The target is Ribonuclease VapC.

Target sequence: MSRPVLLDASAIIAYIRKEPGGEEVLQALMQGKQDFLVSAVQLVEVEGKLVSDGSFTPEQVRSRIHRLGHLLEVVPFEARAQKAAGFYYARRRPYDLSLGDALCLGLAEVLGADVMTAEQTWATIPDLPFQVLLIRRPSGEGA

Starting binder sequence: GRAAMERSERIYLEQVDLFFLFVGDPEDGTPFPPETRARLTRVFAQRTREFIAELERYLRGEA

Folding the sequences together gives this model.
């Protein structure tokens, strides 16, 4: 079995809002080659951001997630991920990691998952025990 | 077995829903660019061929 892929909040938001890279998330889900996961904690961030910026109601966000059915498994944040998440959070500043980011990275480590994200800086973190799958082209090629 | 095939069918049907929601008949009226739609259509067509092959193996393998 290929490694599972854990989506962070930015990947899910890109899918819901049809931002650049959302089509990469959609393509991956349609191919059916991997197990795709999202943490319940990350879904709090997804709903909170989309509701607070006025884009969606809570029901609309939940409906968009529900439509993924069995293609995307919602997983809990497991207590055994605490040490790994704390490691990333303690070293957050060079990479501007939020608490949610650190929780995602820590969970991916203990699940043996790769992460799918729009966050370019995650690809620069050294010595990660998983791959960072960026849904967007690196931004250094500006207009 | 049958249980595995039933799970595979459910997954495929959800992929059909996803395809029509975002590629074939997007509800929000904002279509993907033509090249992206063509790419996603090819991805879905390949997935459909894989599902059909899986179903055919299941039907033969029950003998």
């Amino acid at each position: 079995m290929s490694r599972p892929v854990l989506l962070d909040a930015s990947a899910i938001i890109a899918y819901i809002r049809k931002e650049p890279g959302g089509e990469e998330v959609l393509q991956a889900l349609m191919q059916g080659k991997q197990d795709f996961l999202v943490s319940a904690v990350q879904l709090v961030e997804v709903e909170g951001k989309l509701v607070s910026d006025g884009s969606f109601t809570p029901e609309q966000v939940r409906s968009r997630i529900h439509r993924l059915g069995h293609l995307l498994e919602v997983v809990p944040f497991e207590a055994r991920a605490q040490k790994a998440a704390g490691f990333y959070y303690a070293r957050r500043r060079p990479y501007d990691l939020s608490l949610g980011d650190a929780l995602c990275l820590g969970l991916a480590e203990v699940l043996g998952a790769d992460v799918m994200t729009a966050e370019q800086t995650w690809a620069t973190i050294p010595d990660l025990p998983f791959q960072v799958l960026l849904i967007r082209r690196p931004s250094g090629e500006g207009a | 077995g049958r249980a595995a095939m039933e799970r595979s069918e459910r997954i495929y049907l959800e992929q059909v829903d996803l395809f029509f929601l975002f590629v074939g008949d997007p509800e929000d009226g904002t279509p993907f660019p033509p090249e992206t739609r063509a790419r996603l259509t090819r991805v879905f067509a390949q997935r459909t061929r894989e599902f059909i092959a899986e179903l055919e193996r299941y039907l033969r393998g029950e003998a």

All structures and binding outcomes here come from computation, and none has been measured.

Round 1 makes the replacement L18->A in the binder's first helix, where the leucine rests against target Y15, L26 and L29. As a variant of the starting design, L18->A is predicted to be a much weaker binder. No reliable bound arrangement emerges, plausibly because alanine's single methyl group leaves this hydrophobic patch poorly covered. The starting design remains the current lead.

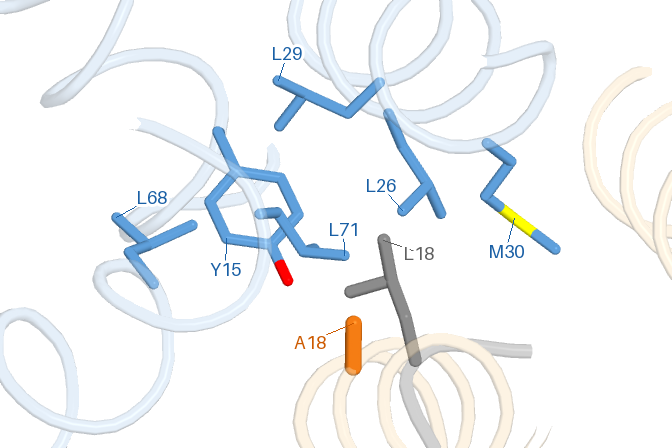
L18->A, with the old side chain in gray, the new one in orange, and target residues including Y15, L26 and L29 in blue. Each close-up shows one of several predicted models, with close polar atoms joined by dashes; the text counts only contacts that most of the models share.

Round 2 tries Q15->W + L40->V. Binder Q15, in the first helix, hydrogen-bonds to the backbone of target L29 and M30 and touches M30 and L71, while binder L40, in the second helix, meets target Q27 and M30. This variant's predicted affinity is far lower than the current lead's. It cannot be placed on the target with confidence. Tryptophan may fit badly where a slim amide made hydrogen bonds, but either replacement could be responsible.

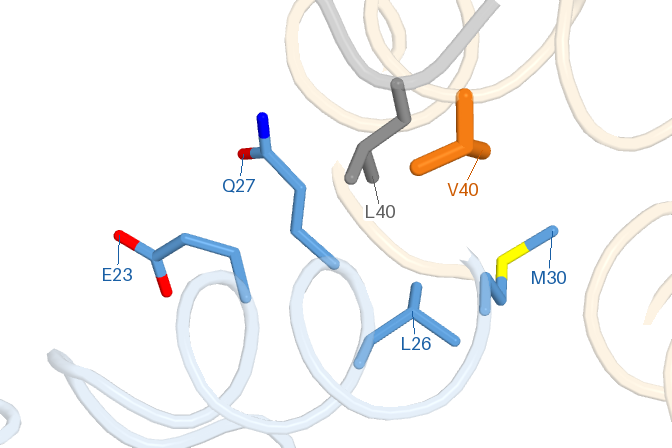
L40->V beside target E23, L26, Q27 and M30.

Round 3 tests R47->E in the second helix, where the arginine only grazes target M30 and Q31. In terms of modelled binding, this is a large step backward from the current lead. The variant has no dependable placement. Reversing a charge may matter at a distance, but such light contacts do not explain the loss.

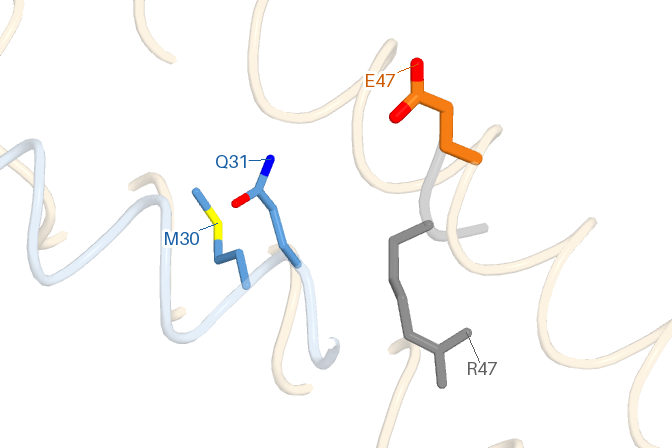
R47->E, laid onto the earlier design's pose, near target M30 and Q31.

Round 4 makes F32->V in the binder's loop, where the phenylalanine lies against target E23 and L26. The variant is predicted to be a much stronger binder, and it becomes the current lead. The valine merely brushes target K18, but contacts shift elsewhere. Binder D17 gains a salt bridge to target R67, and binder L18 gains contact with R67 and a backbone hydrogen bond to target Y15. Binder E14 loses its hydrogen bonds to target H70 and its contact with G69. Removing the bulky ring may let the binder settle differently.

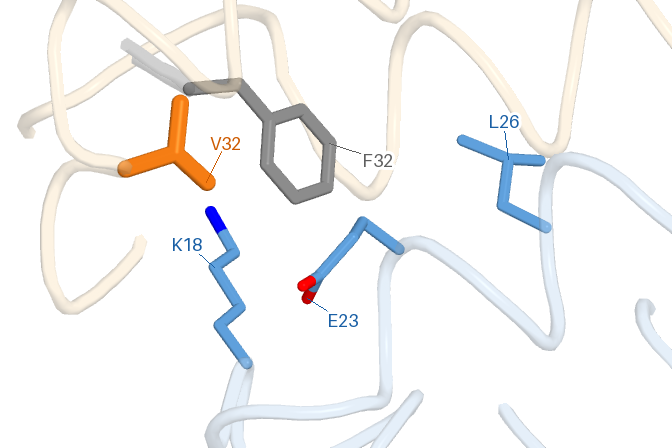
F32->V with target K18, E23 and L26.

Round 5 combines E14->A + L18->A in the first helix. Binder E14 touches target H70 and L71, and binder L18 now sits among target Y15, R67, L68 and L71. Seemingly, the computed affinity is about the same as the current lead's, and the pair is not kept. A14 retains target L71, A18 keeps only its backbone bond to target Y15, and binder R10 and R47 pick up target H70 and M30, respectively. These contacts, or a benefit from one replacement, may offset the lost packing.

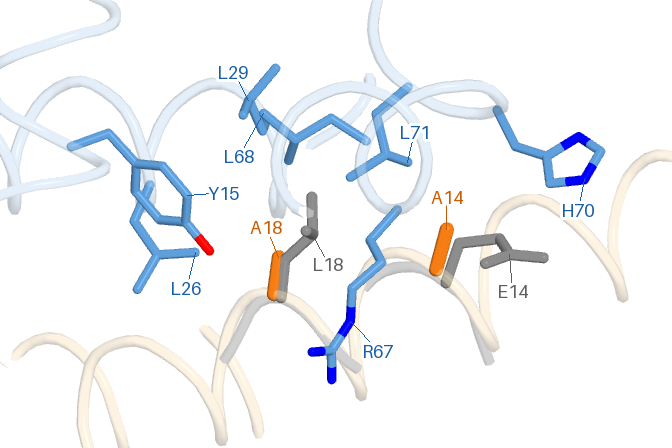
E14->A + L18->A with target Y15, R67, L68, H70 and L71.

Round 6 tries E14->M + L40->F. Binder E14 borders target H70 and L71, while binder L40 now rests on target E23 and L26. For predicted binding, the pair is a major step backward. M14 keeps the same partners and F40 adds target Q27, while target M30 loses binder V43 and gains binder R47. The larger ring may displace the second helix, although the methionine could also contribute.

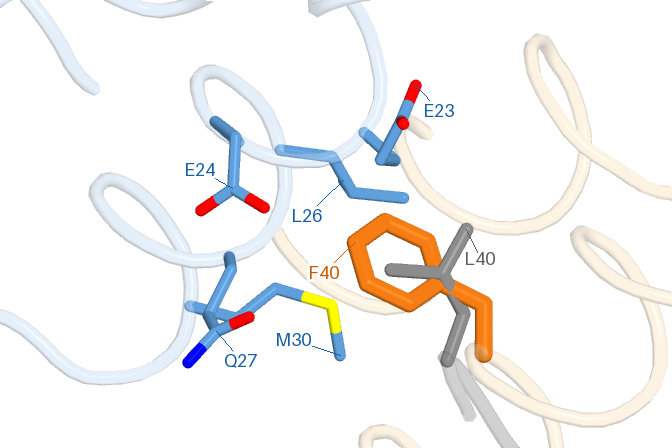
L40->F among target E23, L26, Q27 and M30.

Round 7 pairs F20->D + D28->R, in the first helix and the loop. Neither original residue holds a lasting contact with the target. The variant is expected to be a weaker binder than the current lead. D20 also lacks a steady partner, and R28 only skims target K18. Positive charge near that lysine may be unfavorable, or aspartate may destabilize the helix, but the contacts do not settle the matter.

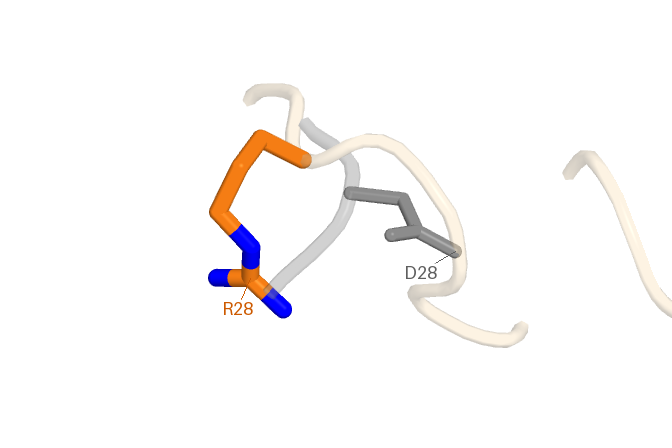
D28->R, with no target residue close enough to be drawn.

Round 8 makes G24->D + D28->N, at two loop positions without steady target contacts. The predicted affinity is higher than the current lead's, and both replacements are carried forward. N28 hydrogen-bonds to the backbone of target I16 and R17, bonds through its own backbone to target K18, and lies against K18 and F56. Binder D25 gains a salt bridge to target R64, and binder E27 gains packing and a hydrogen bond with target Q60. Asparagine can donate hydrogen bonds that aspartate cannot, which may anchor the loop. D24 finds no lasting partner but could influence the loop's shape.

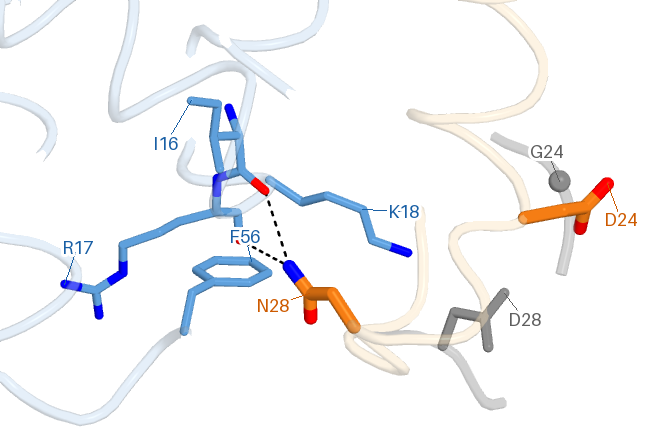
G24->D + D28->N, with the old binder laid onto the new pose, beside target I16, R17, K18 and F56.

Round 9 tests V23->L at the end of the first helix, where the valine grazes target K18. In terms of computed binding, it is neither a gain nor a loss, so the current lead stands. Leucine makes the same faint contact, and binder E27 loses its hydrogen bond to target Q60. This side chain seems too peripheral for an extra carbon to matter.

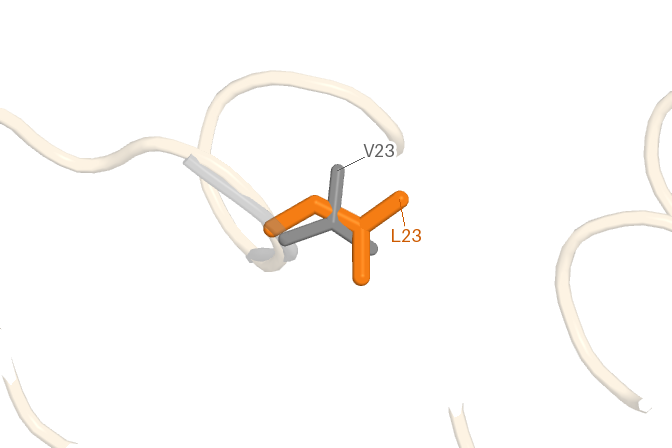
V23->L, with no target residue near enough to appear.

Round 10 combines E14->A + V23->L. Binder E14 now hydrogen-bonds to target H70 and touches H70 and L71, while binder V23 brushes target K18. The variant is modelled as a stronger binder and becomes the current lead, with both replacements kept. A14 still meets target H70 and L71, without the hydrogen bond, and binder E27 again loses its bond to target Q60. Since V23->L alone is neutral, E14->A probably supplies the gain. Alanine favors helices and avoids holding a charge beside target L71, a benefit that may have masked the cost of L18->A in round 5.

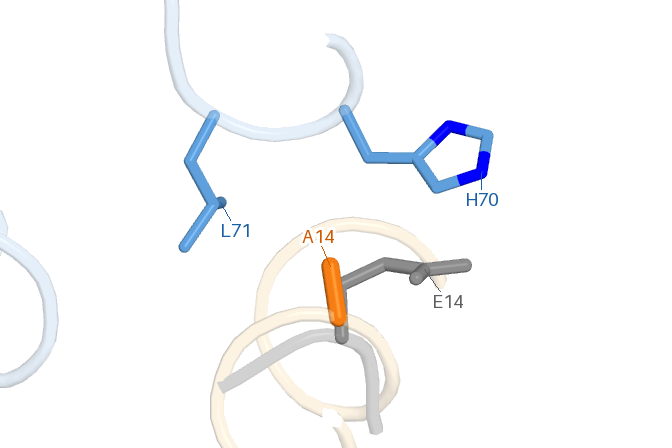
E14->A next to target H70 and L71.

Round 11 tries A14->G + L40->P. The alanine contacts target H70 and L71, and the leucine contacts target E23 and L26. The expected affinity is lower than the current lead's. G14 scarcely reaches its neighbors, although P40 adds target Q27 and binder F19 and V32 gain packing on target L26 and K18, respectively. Glycine and proline both tend to destabilize helices, which may outweigh the added contacts.

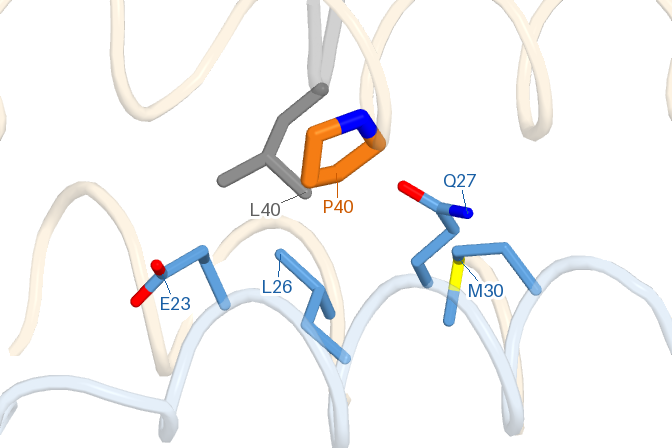
L40->P with target E23, L26, Q27 and M30.

Round 12 makes L18->V + D24->E. Binder L18 nestles among target Y15, R67, L68 and L71, whereas binder D24 has no steady partner. For predicted binding, this is neither an advance nor a setback, and the current lead is unchanged. V18 keeps target L68 and L71 and the backbone bond to Y15. Binder E24 stays unengaged, and binder R47 gains target M30. Valine apparently preserves enough hydrophobic contact.

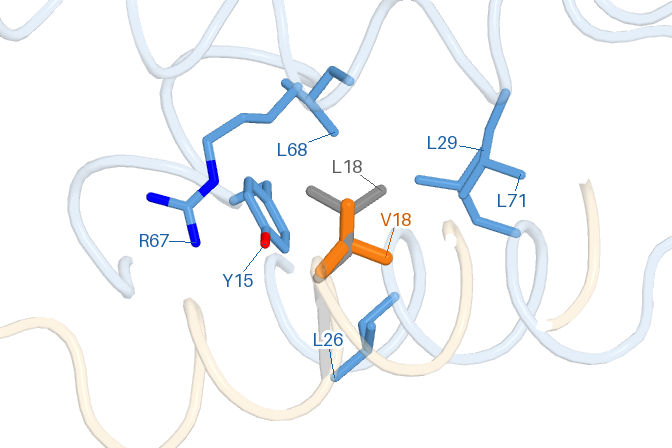
L18->V among target Y15, R67, L68 and L71.

Round 13 applies L18->A alone, shortening the side chain that meets target Y15, R67, L68 and L71. As a variant of the current lead, it is predicted to be a far weaker binder. No trustworthy complex results, as in round 1. Set beside the valine result, this suggests that the position needs more nonpolar bulk than a methyl group.

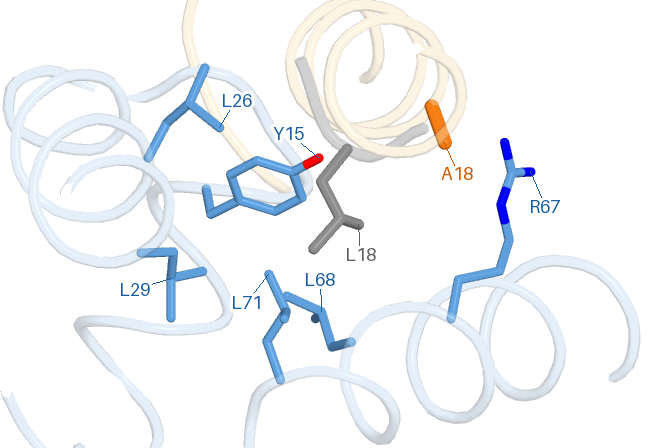
L18->A, laid onto the earlier design's pose, with target Y15, R67, L68 and L71.

Round 14 pairs F22->D + R39->L. Binder F22, in the first helix, contacts target Y15, K18, G22, E23 and L26, and its backbone hydrogen-bonds to K18. Binder R39, in the second helix, forms a salt bridge with target E24 and a hydrogen bond with Q27. The computed affinity is far below the current lead's, and the binder's placement becomes uncertain. Putting a charge in the ring's place and removing the arginine's polar bonds could each be costly.

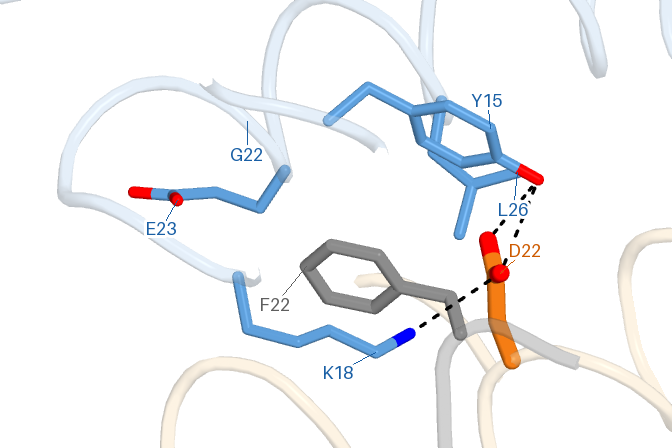
F22->D with target Y15, K18, G22, E23 and L26.

Round 15 tries F22->V + E27->T. The binder's F22 ring spans the patch just described, while its loop residue E27 touches target F56 and Q60 and forms a salt bridge with R64. In modelled binding, the pair is a large step backward. V22 keeps the backbone bond but packs against only target Y15 and L26, and T27 hydrogen-bonds to target R64. Binder N28 trades its bonds to target I16, R17 and K18 for one to R64, while binder D25 gains a backbone bond to target K18. Both reduced packing and a rearranged loop may contribute.

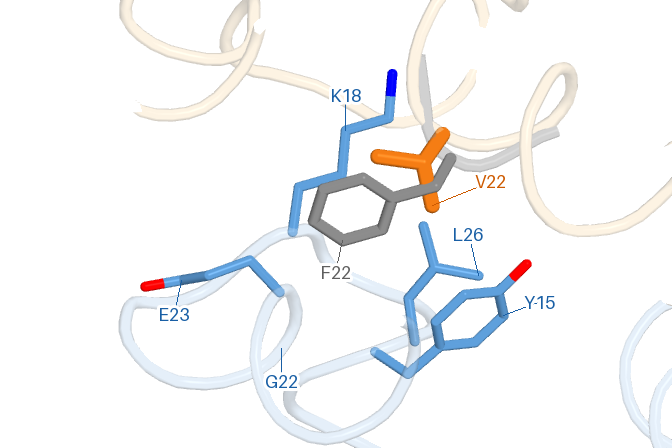
F22->V beside target Y15, K18, G22, E23 and L26.

Round 16 makes D17->M + E27->Y. Binder D17, in the first helix, pairs with target R67, and binder E27 pairs with target R64 while touching F56 and Q60. The variant is predicted to bind more weakly than the current lead. M17 lies against target R67 and H70, Y27 retains only target Q60, and binder L21 loses target R67. Neutral side chains seem poor substitutes for these salt bridges, though the separate costs are unknown.

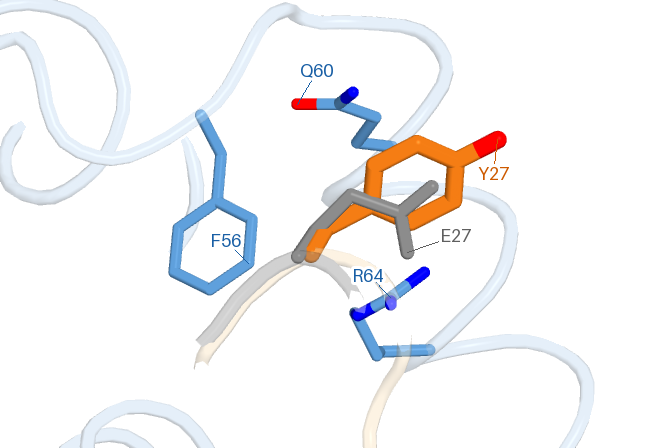
E27->Y near target F56, Q60 and R64.

Round 17 combines F22->L + N28->I. Binder F22 covers target Y15, K18, G22, E23 and L26, while binder N28 bonds to target I16, R17 and K18 and touches F56. The predicted affinity is much lower than the current lead's. L22 loses target G22, and I28, lacking an amide, loses the bonds to target I16 and R17. Binder E27 exchanges its salt bridge with target R64 for a hydrogen bond to Q60, and binder T30 stops packing against target K18. A loosened loop is a plausible cause, but losing the ring may matter too.

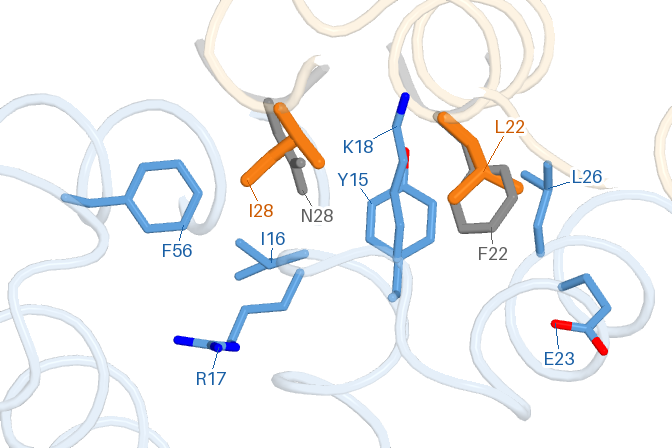
F22->L + N28->I with target Y15, I16, R17, K18, L26 and F56.

Round 18 tests A14->G + L18->A. Binder A14 touches target H70 and L71, and binder L18 touches target Y15, R67, L68 and L71. In terms of expected binding, this is a large setback from the current lead. No convincing bound arrangement is found, perhaps because trimming both side chains strips too much nonpolar surface from one face of the helix.

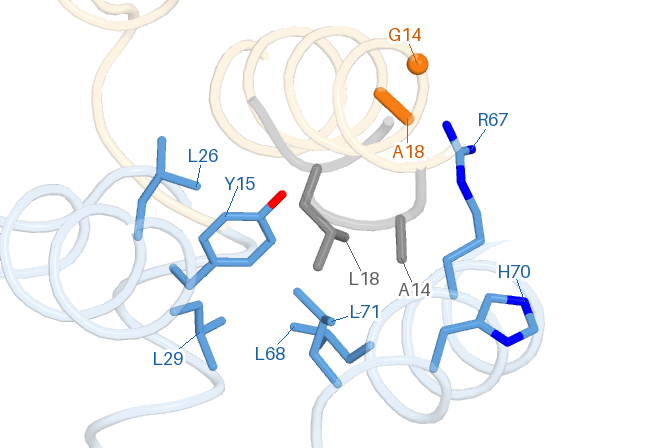
A14->G + L18->A, laid onto the earlier design's pose, with target Y15, R67, L68, H70 and L71.

The best design overall is the lead from round 10, which carries E14->A + V23->L + G24->D + D28->N + F32->V. It is predicted to bind far better than the start, with a confidently modelled interface.

Final binder sequence: GRAAMERSERIYLAQVDLFFLFLDDPENGTPVPPETRARLTRVFAQRTREFIAELERYLRGEA

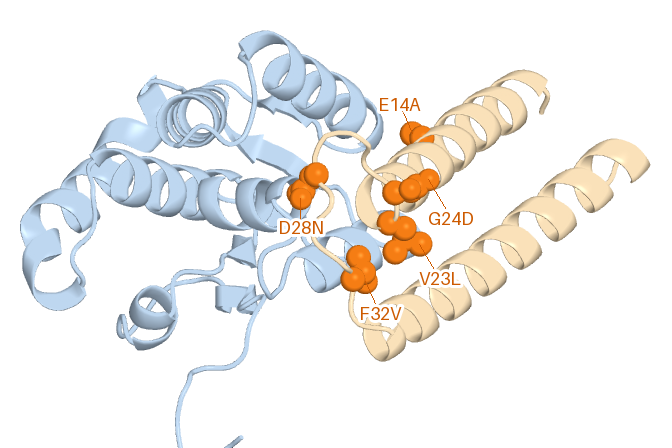
The whole final complex, with the target in pale blue, the binder in pale orange, and side chains that differ from the start as orange spheres.

Against this target, the predictions favor a first helix that covers the hydrophobic surface around target Y15, L26, M30, L68 and L71. Binder position 18 does best with leucine or valine, and position 14 with alanine. Binder F22 is worth keeping, although its replacements all come paired with other changes. Binder Q15 adds hydrogen bonds to the target's backbone.

In the binder's loop, the predictions favor valine over phenylalanine at 32, and an asparagine at 28 that can bond to the backbone of target I16 and R17. The favored design also matches charges: binder D17 faces target R67, binder D25 and E27 face target R64, and binder R39 faces target E24. Along the second helix, binder L40, V43 and F44 supply nonpolar packing.

The predictions argue against alanine at binder position 18 and glutamate at 47. With less certainty, because the evidence comes from paired replacements, they also disfavor glycine at 14, tryptophan at 15, valine, phenylalanine or proline at 40, and giving up the ring at 22, the amide at 28 or the salt bridges.